Designing a minibinder against a TrfB repressor domain

The target is a TrfB transcriptional repressor protein domain-containing protein from Gammaproteobacteria.

Target sequence: MAQKNRITEAEWTQLLPHMATLAHITTDIGYSVLVKGEKASDVAARVGRSKQNISSTAKRIWDLYQNTTLHTEDGEALQLVQVWIPEKLAKKVLAEAAKYSVNKNTVAE

Starting minibinder: SKLIKVSLLIGKRPDKSGRYPVQIVFIDEKGRMIGYFNNPALWPKKRPKNKKDALEYLIELAKRQ

Structure prediction before any mutation:
């Protein structure tokens, strides 16, 4: 049976910055259960944790999702485009963006 | 060399300055977010509607370094 609580890839993309302080294993579990729709028991076996731990972790992220206002445009989801680029290029883009950063330890840029 | 997945969430309508809203998240091969930004000063005047446009936009930003 498919899991009831699901998050789309576009919604997940918007949610990720709100999870910046969470451990990677936590966001990995959340993605596996809520975005990919994997059963908690299957994820538990794969990552070597209890099913209860997987379920509670997914619920923590589900609660975050329900309490986070995601951006739409006139009730329509934003278009998602994904590309893979070399890490060197990605770091240059992030370095340029840091000159205008709002959230990365500076509030007055 | 390692690859980074860049996810762009793109608005259909430009803002007052003629720039299209774009939220961008950078994800490594292990699924870790390594950076993100959503700053109107960086929003493009050309809407990046496909992978080619998105790549051109990212390259343009990188060139400003």
């Amino acid at each position: 049976m498919a899991q009831k609580n699901r998050i789309t890839e576009a919604e997940w993309t918007q949610l990720l910055p709100h999870m910046a302080t969470l451990a990677h294993i936590t966001t990995d579990i959340g993605y596996s259960v809520l975005v990919k729709g994997e059963k908690a028991s299957d994820v538990a076996a794969r990552v070597g944790r209890s099913k209860q731990n997987i379920s509670s972790t997914a619920k923590r992220i589900w609660d975050l999702y329900q309490n986070t206002t995601l951006h739409t445009e006139d009730g329509e989801a934003l278009q998602l485009v994904q590309v893979w680029i070399p890490e060197k290029l990605a770091k240059k883009v992030l370095a340029e963006a840091a000159k205008y950063s709002v959230n990365k330890n500076t509030v007055a840029e | 060399s390692k690859l980074i997945k860049v996810s762009l969430l793109i608005g259909k309508r430009p803002d007052k300055s003629g720039r299209y809203p774009v939220q961008i998240v950078f994800i490594d091969e292990k699924g870790r977010m390594i950076g993100y930004f959503n700053n109107p000063a960086l929003w493009p005047k050309k809407r990046p509607k496909n992978k080619k446009d998105a790549l051109e936009y990212l390259i343009e930003l990188a060139k400003r370094q």

However plausible they seem, all structures and binding effects described here are computed, not measured.

What does Lys49Glu + Arg64Met do to the starting binder, the first baseline, whose Lys49 backbone hydrogen-bonds to target Gln79 and whose Arg64 rests on target Glu96? The pair is predicted to be neutral, and the baseline stands. Glu49 loses the bond, while Met64 touches target Glu96 and Tyr100, so gains and losses may cancel.

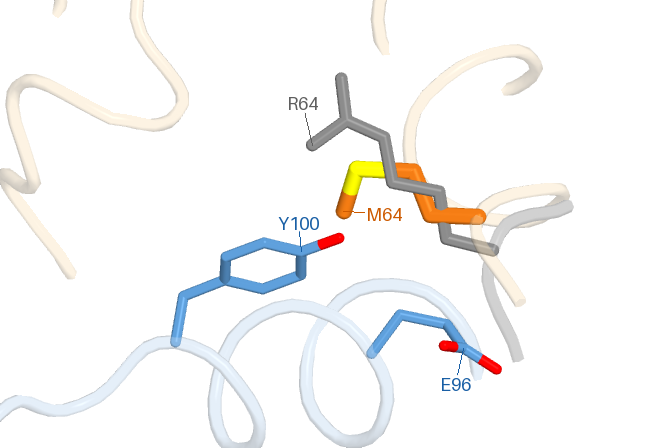
Arg64Met beside target Glu96 and Tyr100, with the old side chain gray, the new one orange and target residues blue. The close-ups each come from a single predicted structure, whose polar contacts are dashed; the description keeps to bonds found in a majority of the models.

Binder Leu3 lies against target Trp84, and the terminal Gln65 meets target Lys92, Ala95 and Glu96. How does Leu3Tyr + Gln65His fare? The modelled interface is about as good as before, and neither replacement is kept. Tyr3 extends to target Ile85 and Pro86, perhaps offsetting His65's loss of the Lys92 contact and the hydrogen bond to Glu96.

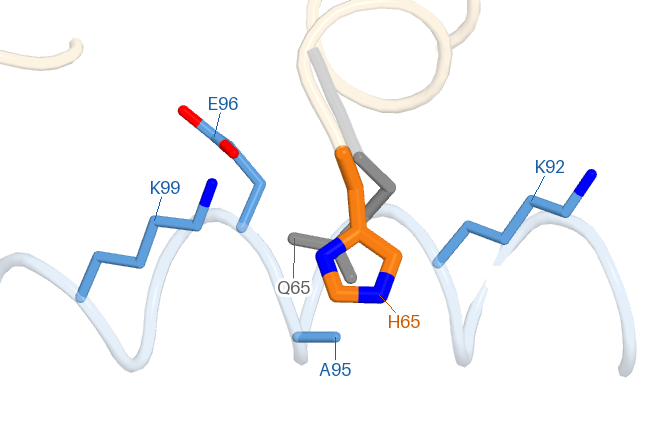
Gln65His with target Lys92, Ala95, Glu96 and Lys99.

What follows from Tyr36Val + Arg64His, where the binder's tyrosine covers target Pro17 and its arginine meets target Glu96? This variant is expected to be a much weaker binder. Val36 still reaches Pro17, but His64 has no steady partner. Less bulk over the proline and less positive charge near the glutamate could both matter.

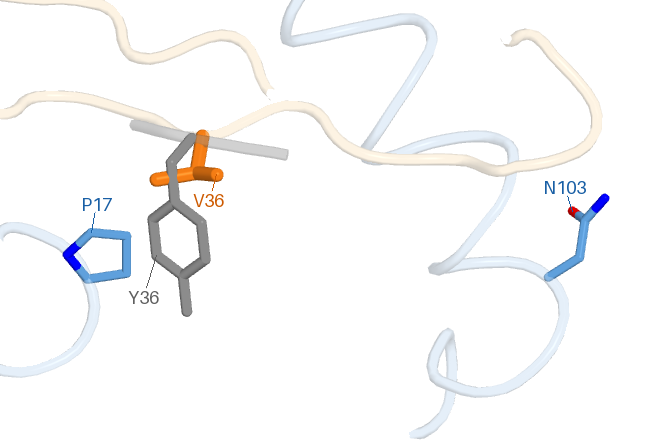
Tyr36Val with target Pro17 and Asn103.

The next round joins Leu3Tyr + Arg64His, at the binder's contacts with target Trp84 and Glu96. What is the result? It is inferior by the score, although Tyr3 again broadens its contact and His64 touches Glu96. Since Tyr3 was tolerated earlier, the short, mostly uncharged histidine is the likelier cause.

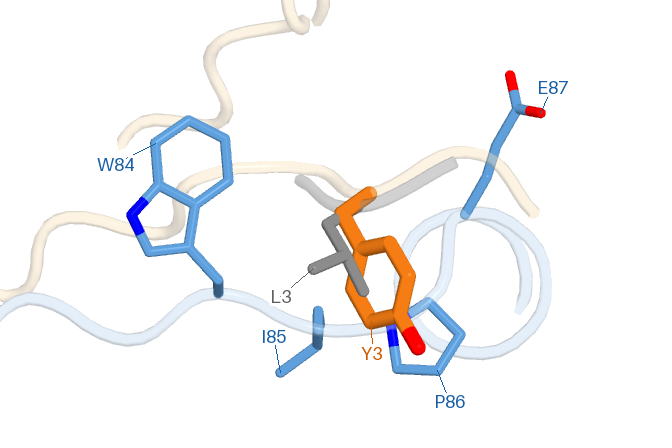
Leu3Tyr with target Trp84, Ile85, Pro86 and Glu87.

On the binder's first strand, Ile4 touches target Glu87 and Ala90, while Leu9 nestles among target Ala10, Thr13, Gln14, Leu78 and Leu80. What does Ile4Val + Leu9Ile do? It is predicted to weaken binding. Val4 keeps its partners, but Ile9 loses Ala10 and Leu80, suggesting that branching next to the backbone suits this pocket poorly.

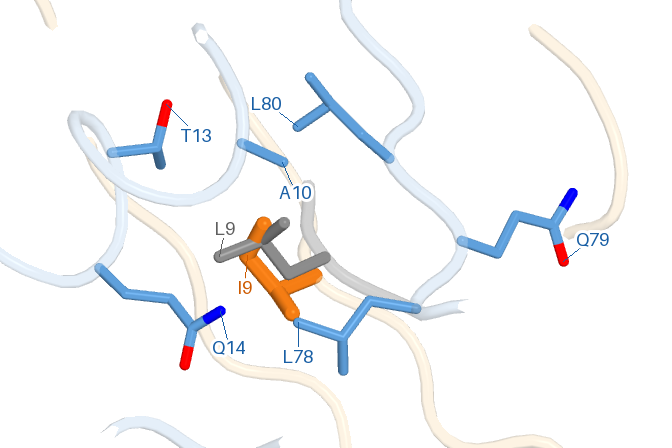
Leu9Ile among target Ala10, Thr13, Gln14, Leu78, Gln79 and Leu80.

Binder Leu8 pairs through its backbone with target Val81, and Gln23, on the second strand, only grazes target Gln14, His71 and Leu78. What about Leu8Val + Gln23Glu? The modelled interface improves, and this becomes the baseline. Val8 preserves the pairing, and Glu23 hydrogen-bonds to His71. A carboxylate is a good partner for histidine and valine favors strands, so either may contribute.

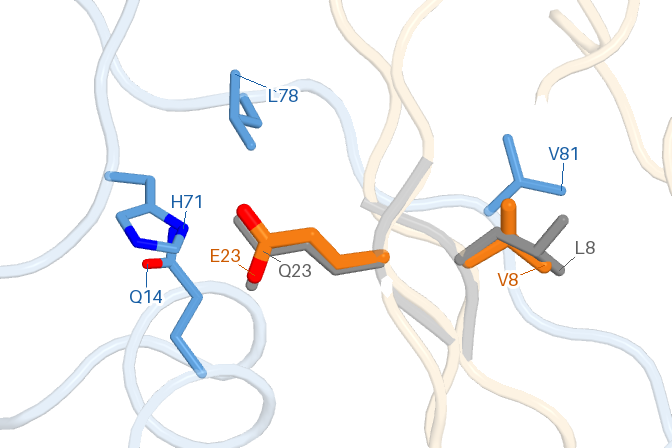
Leu8Val + Gln23Glu with target Gln14, His71, Leu78 and Val81.

How does the new baseline respond to Leu9Ile + Glu29Asp, changing the pocket leucine and a loop residue with no steady target partner? The pair is predicted to be strongly deleterious. Asp29 finds no partner either, and Ile9 again misses target Ala10 and Leu80. Poor pocket fit probably contributes, though the shorter acid might also disturb the binder's loop.

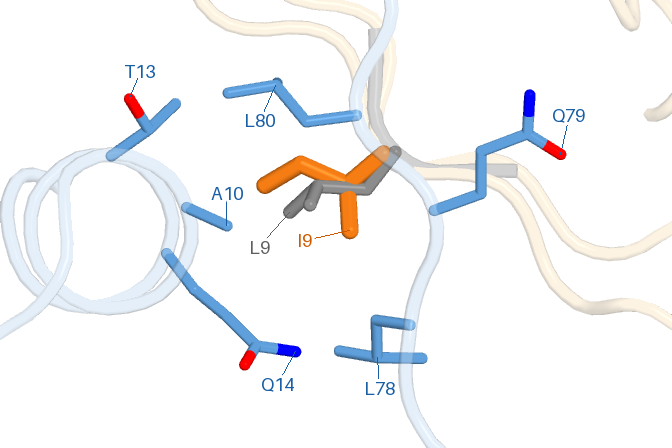
Leu9Ile in the pocket of target Ala10, Thr13, Gln14, Leu78, Gln79 and Leu80.

Binder Ile10 pairs with the backbone of target Gln79 and touches target Val81, while loop residue Arg32 scarcely reaches target His24. What comes of Ile10Thr + Arg32Lys? It is predicted to strengthen binding, and both replacements join the baseline. Thr10 keeps the pairing but releases Val81, Lys32 settles against His24, and binder Met33 gains target Ala20. Better seating of that loop may be the reason, though neither replacement is tested alone.

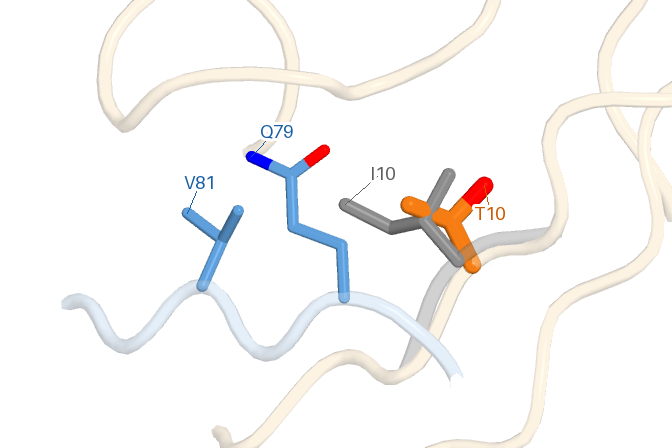
Ile10Thr with target Gln79 and Val81.

What happens with Lys5Val + Leu9Met, given that binder Lys5 leans on target Trp84 and Leu9 fills its pocket? The modelled interface deteriorates sharply. Val5 still touches Trp84, but Met9 retains only target Gln14, and binder Lys12 and Arg13 lose their backbone bonds to target Glu73. Flexible methionine seems a poor anchor here.

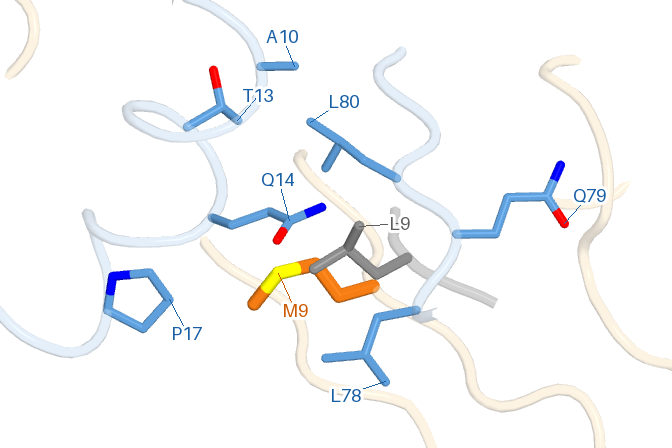
Leu9Met with target Ala10, Thr13, Gln14, Pro17, Leu78, Gln79 and Leu80.

Binder Phe37, on the third strand, lies against Val93 and Ala97 of a target helix. How does Leu9Phe + Phe37Tyr, which also alters the pocket residue, compare? It is far inferior by the score. Phe9 keeps leucine's partners, but binder Ser7 parts from target Thr13 and Tyr37 loses Val93. The ring at position 9 may wedge the surfaces apart, and a hydroxyl may suit the nonpolar helix face poorly.

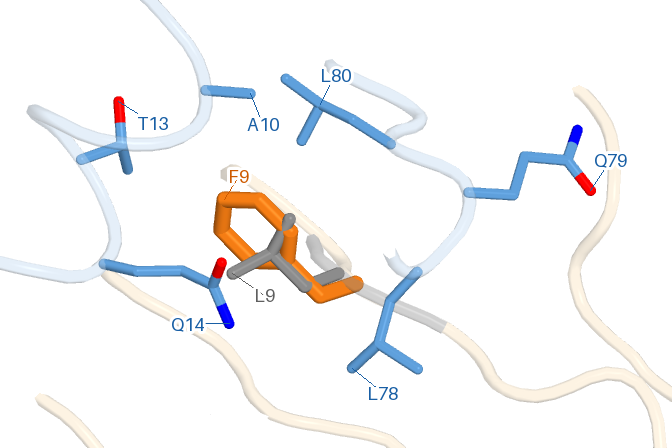
Leu9Phe with target Ala10, Thr13, Gln14, Leu78, Gln79 and Leu80.

In the binder's loops, Arg13 bonds to target Glu73 and forms a salt bridge with target Asp74, while Met33 covers target Leu16, Pro17 and Ala20. What is the effect of Arg13Lys + Met33Phe? A weaker binder is expected. Both new residues keep the same partners, so the contacts do not explain the decline.

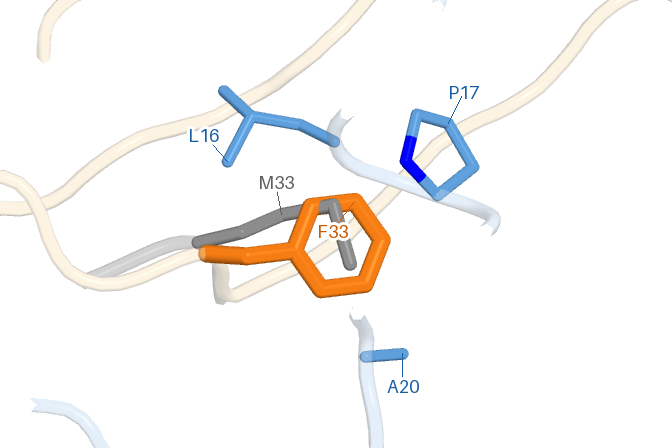
Met33Phe with target Leu16, Pro17 and Ala20.

What if the binder's pocket residue and its bridge to target Asp74 change together, as Leu9Phe + Arg13Lys? Binding is predicted to weaken greatly. Lys13 only brushes Asp74, binder Glu23 loses its bond to target His71, and binder Ser7 again leaves target Thr13. Phe9 still contacts the pocket, but its bulk probably displaces the neighbors.

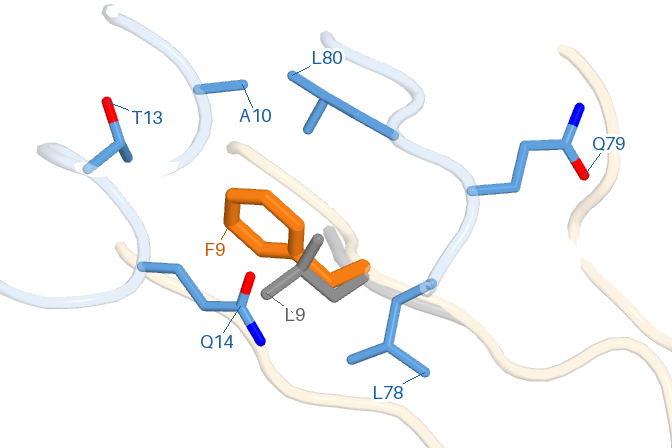
Leu9Phe amid target Ala10, Thr13, Gln14, Leu78, Gln79 and Leu80.

Binder Gly35 hardly touches target Leu94, near Phe37's contact with target Val93 and Ala97. Where does Gly35Met + Phe37Met lead? The pair is predicted to be deleterious. Met35 reaches Leu94, but Met37 loses Val93, as tyrosine did. Phenylalanine may fit this patch best, although filling the space at the glycine could carry its own cost.

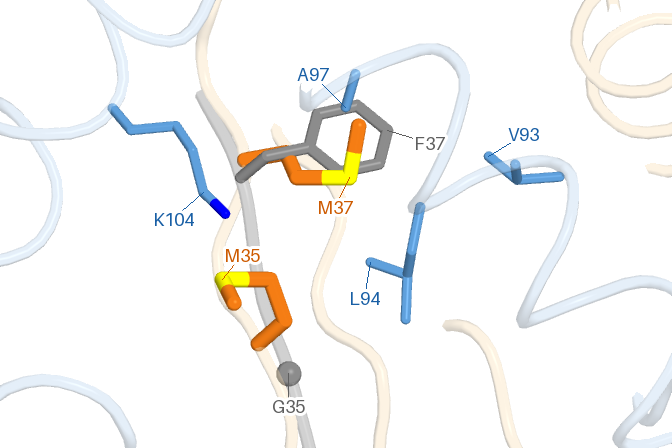
Gly35Met + Phe37Met with target Val93, Leu94, Ala97 and Lys104.

Binder Val6 pairs with the backbone of target Val83 and touches target Ile85, and binder Ile27 rests on target Leu16. What does Val6Asp + Ile27Tyr bring? The modelled interface deteriorates severely, and the binder can no longer be placed reliably. Any explanation is tentative, but burying a charge among nonpolar residues is usually costly, and tyrosine may be too large.

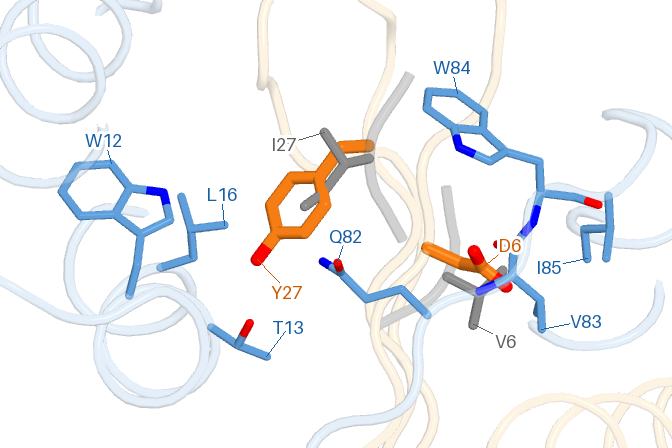
Val6Asp + Ile27Tyr, overlaid on the baseline's pose, with target Trp12, Thr13, Leu16, Gln82, Val83, Trp84 and Ile85.

How about Val6Met + Gly31Ser, changing that same valine and a binder loop glycine that skims target His24? The variant is expected to be a far weaker binder. Met6 keeps the pairing and lies on target Val83 and Ile85, yet binder Asn39 and Ala41 lose target Tyr100, and Ser31 has no steady partner. The longer side chain may shift the binder, or the loop may need glycine's flexibility.

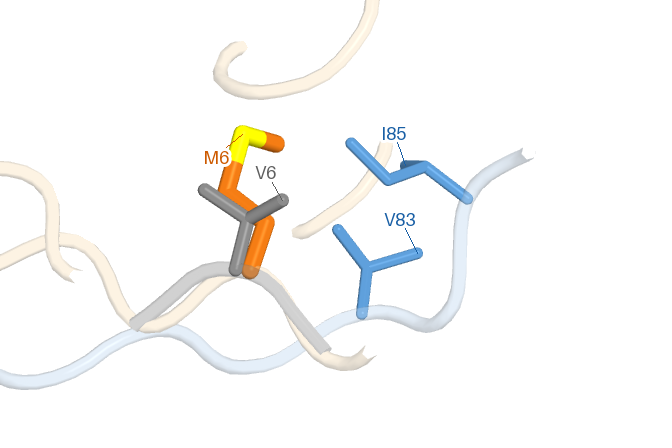
Val6Met with target Val83 and Ile85.

Binder Val8 hydrogen-bonds to the backbone of target Val81, and binder Phe26 sits against target Ala90, Val93 and Leu94. What is the outcome of Val8Pro + Phe26Trp? It is predicted to be highly deleterious, with no trustworthy placement of the binder. Proline lacks the amide hydrogen used in strand pairing, and tryptophan may crowd the helix, so either could be responsible.

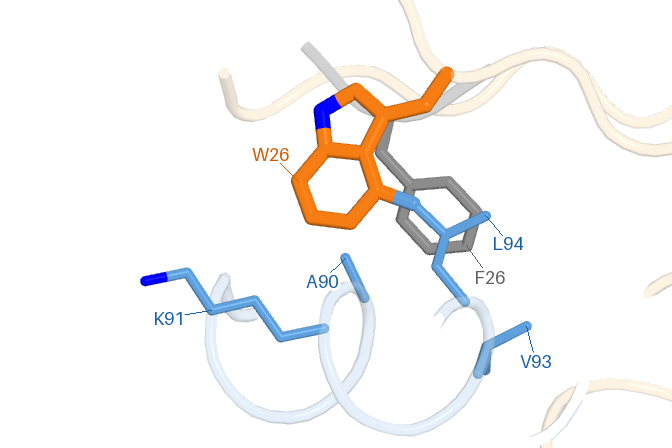
Phe26Trp with target Ala90, Lys91, Val93 and Leu94.

What does Arg13Lys + Tyr36Phe do at the binder's contacts with target Glu73, Asp74 and Pro17? It is markedly inferior by the score. Phe36 stays on Pro17 and Lys13 bridges to Asp74, but the Glu73 contact disappears, as does binder Asn39's hydrogen bond to target Tyr100. Arginine's broader charged group and tyrosine's hydroxyl may both help, though the contacts reveal no role for the hydroxyl.

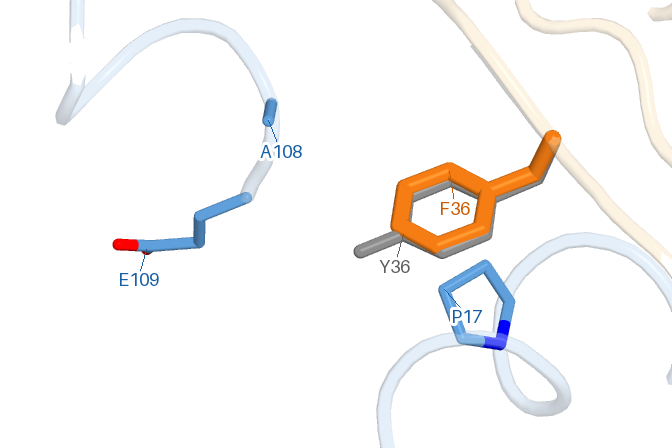
Tyr36Phe with target Pro17, Ala108 and Glu109.

Leu9Val + Lys12Ala shortens the binder's pocket residue and a lysine whose backbone bonds to target Glu73. What results? The modelled interface deteriorates substantially. Val9 misses target Gln14 and Leu80, and neither Ala12 nor binder Arg13 bonds to Glu73. An underfilled pocket and less positive charge beside an acidic target loop are both plausible causes.

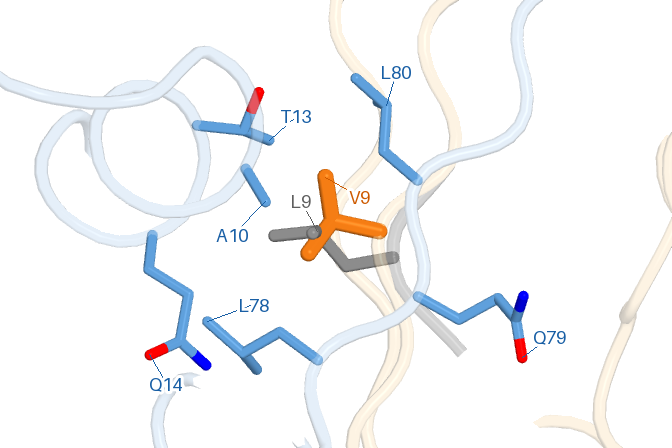
Leu9Val with target Ala10, Thr13, Gln14, Leu78, Gln79 and Leu80.

Binder Thr10 pairs with target Gln79, and binder Glu23 bonds to target His71. What happens when Thr10Ile + Glu23Gln restores the starting residues? This is predicted to weaken binding. Ile10 regains target Val81, but Gln23 trades His71 for target Gln14, and binder Arg13 loses target Glu73. The result supports the value of Glu23, Thr10 or both, without separating them.

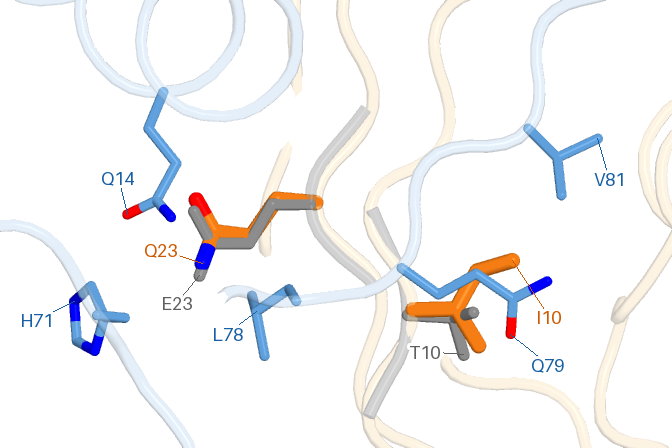
Thr10Ile + Glu23Gln with target Gln14, His71, Leu78, Gln79 and Val81.

The best design overall therefore carries Leu8Val + Ile10Thr + Gln23Glu + Arg32Lys. It has a confidently modelled interface and is expected to be a much stronger binder than the starting design.

Final minibinder: SKLIKVSVLTGKRPDKSGRYPVEIVFIDEKGKMIGYFNNPALWPKKRPKNKKDALEYLIELAKRQ

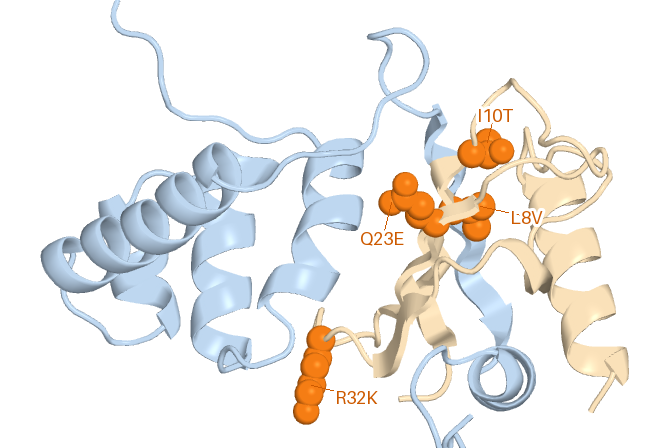
The final complex, with the target pale blue, the binder pale orange and side chains that differ from the start as orange spheres.

The predictions favor a binder whose first strand pairs with the target's backbone from Gln79 to Glu87, with compact, strand-friendly side chains such as Val6, Val8 and Thr10. They favor leucine at binder position 9, between target Ala10, Thr13, Gln14, Leu78 and Leu80: every variant with isoleucine, valine, methionine or phenylalanine there fares worse. On either side, binder Phe26 and Phe37 cover the target helix around Val93, while Met33 and Tyr36 cover the patch around target Pro17.

Among the polar contacts, the models prefer binder Glu23 beside target His71, Lys32 against target His24, and Arg13 at target Glu73 and Asp74. Binder positions 3, 49 and 65 appear more forgiving. The predictions argue against proline in the paired strand, charge or extra length at binder position 6, larger rings at 26 and 37, and histidine at 64. Because replacements come in pairs, these preferences remain inferences, firmest where the same pattern recurs with different partners.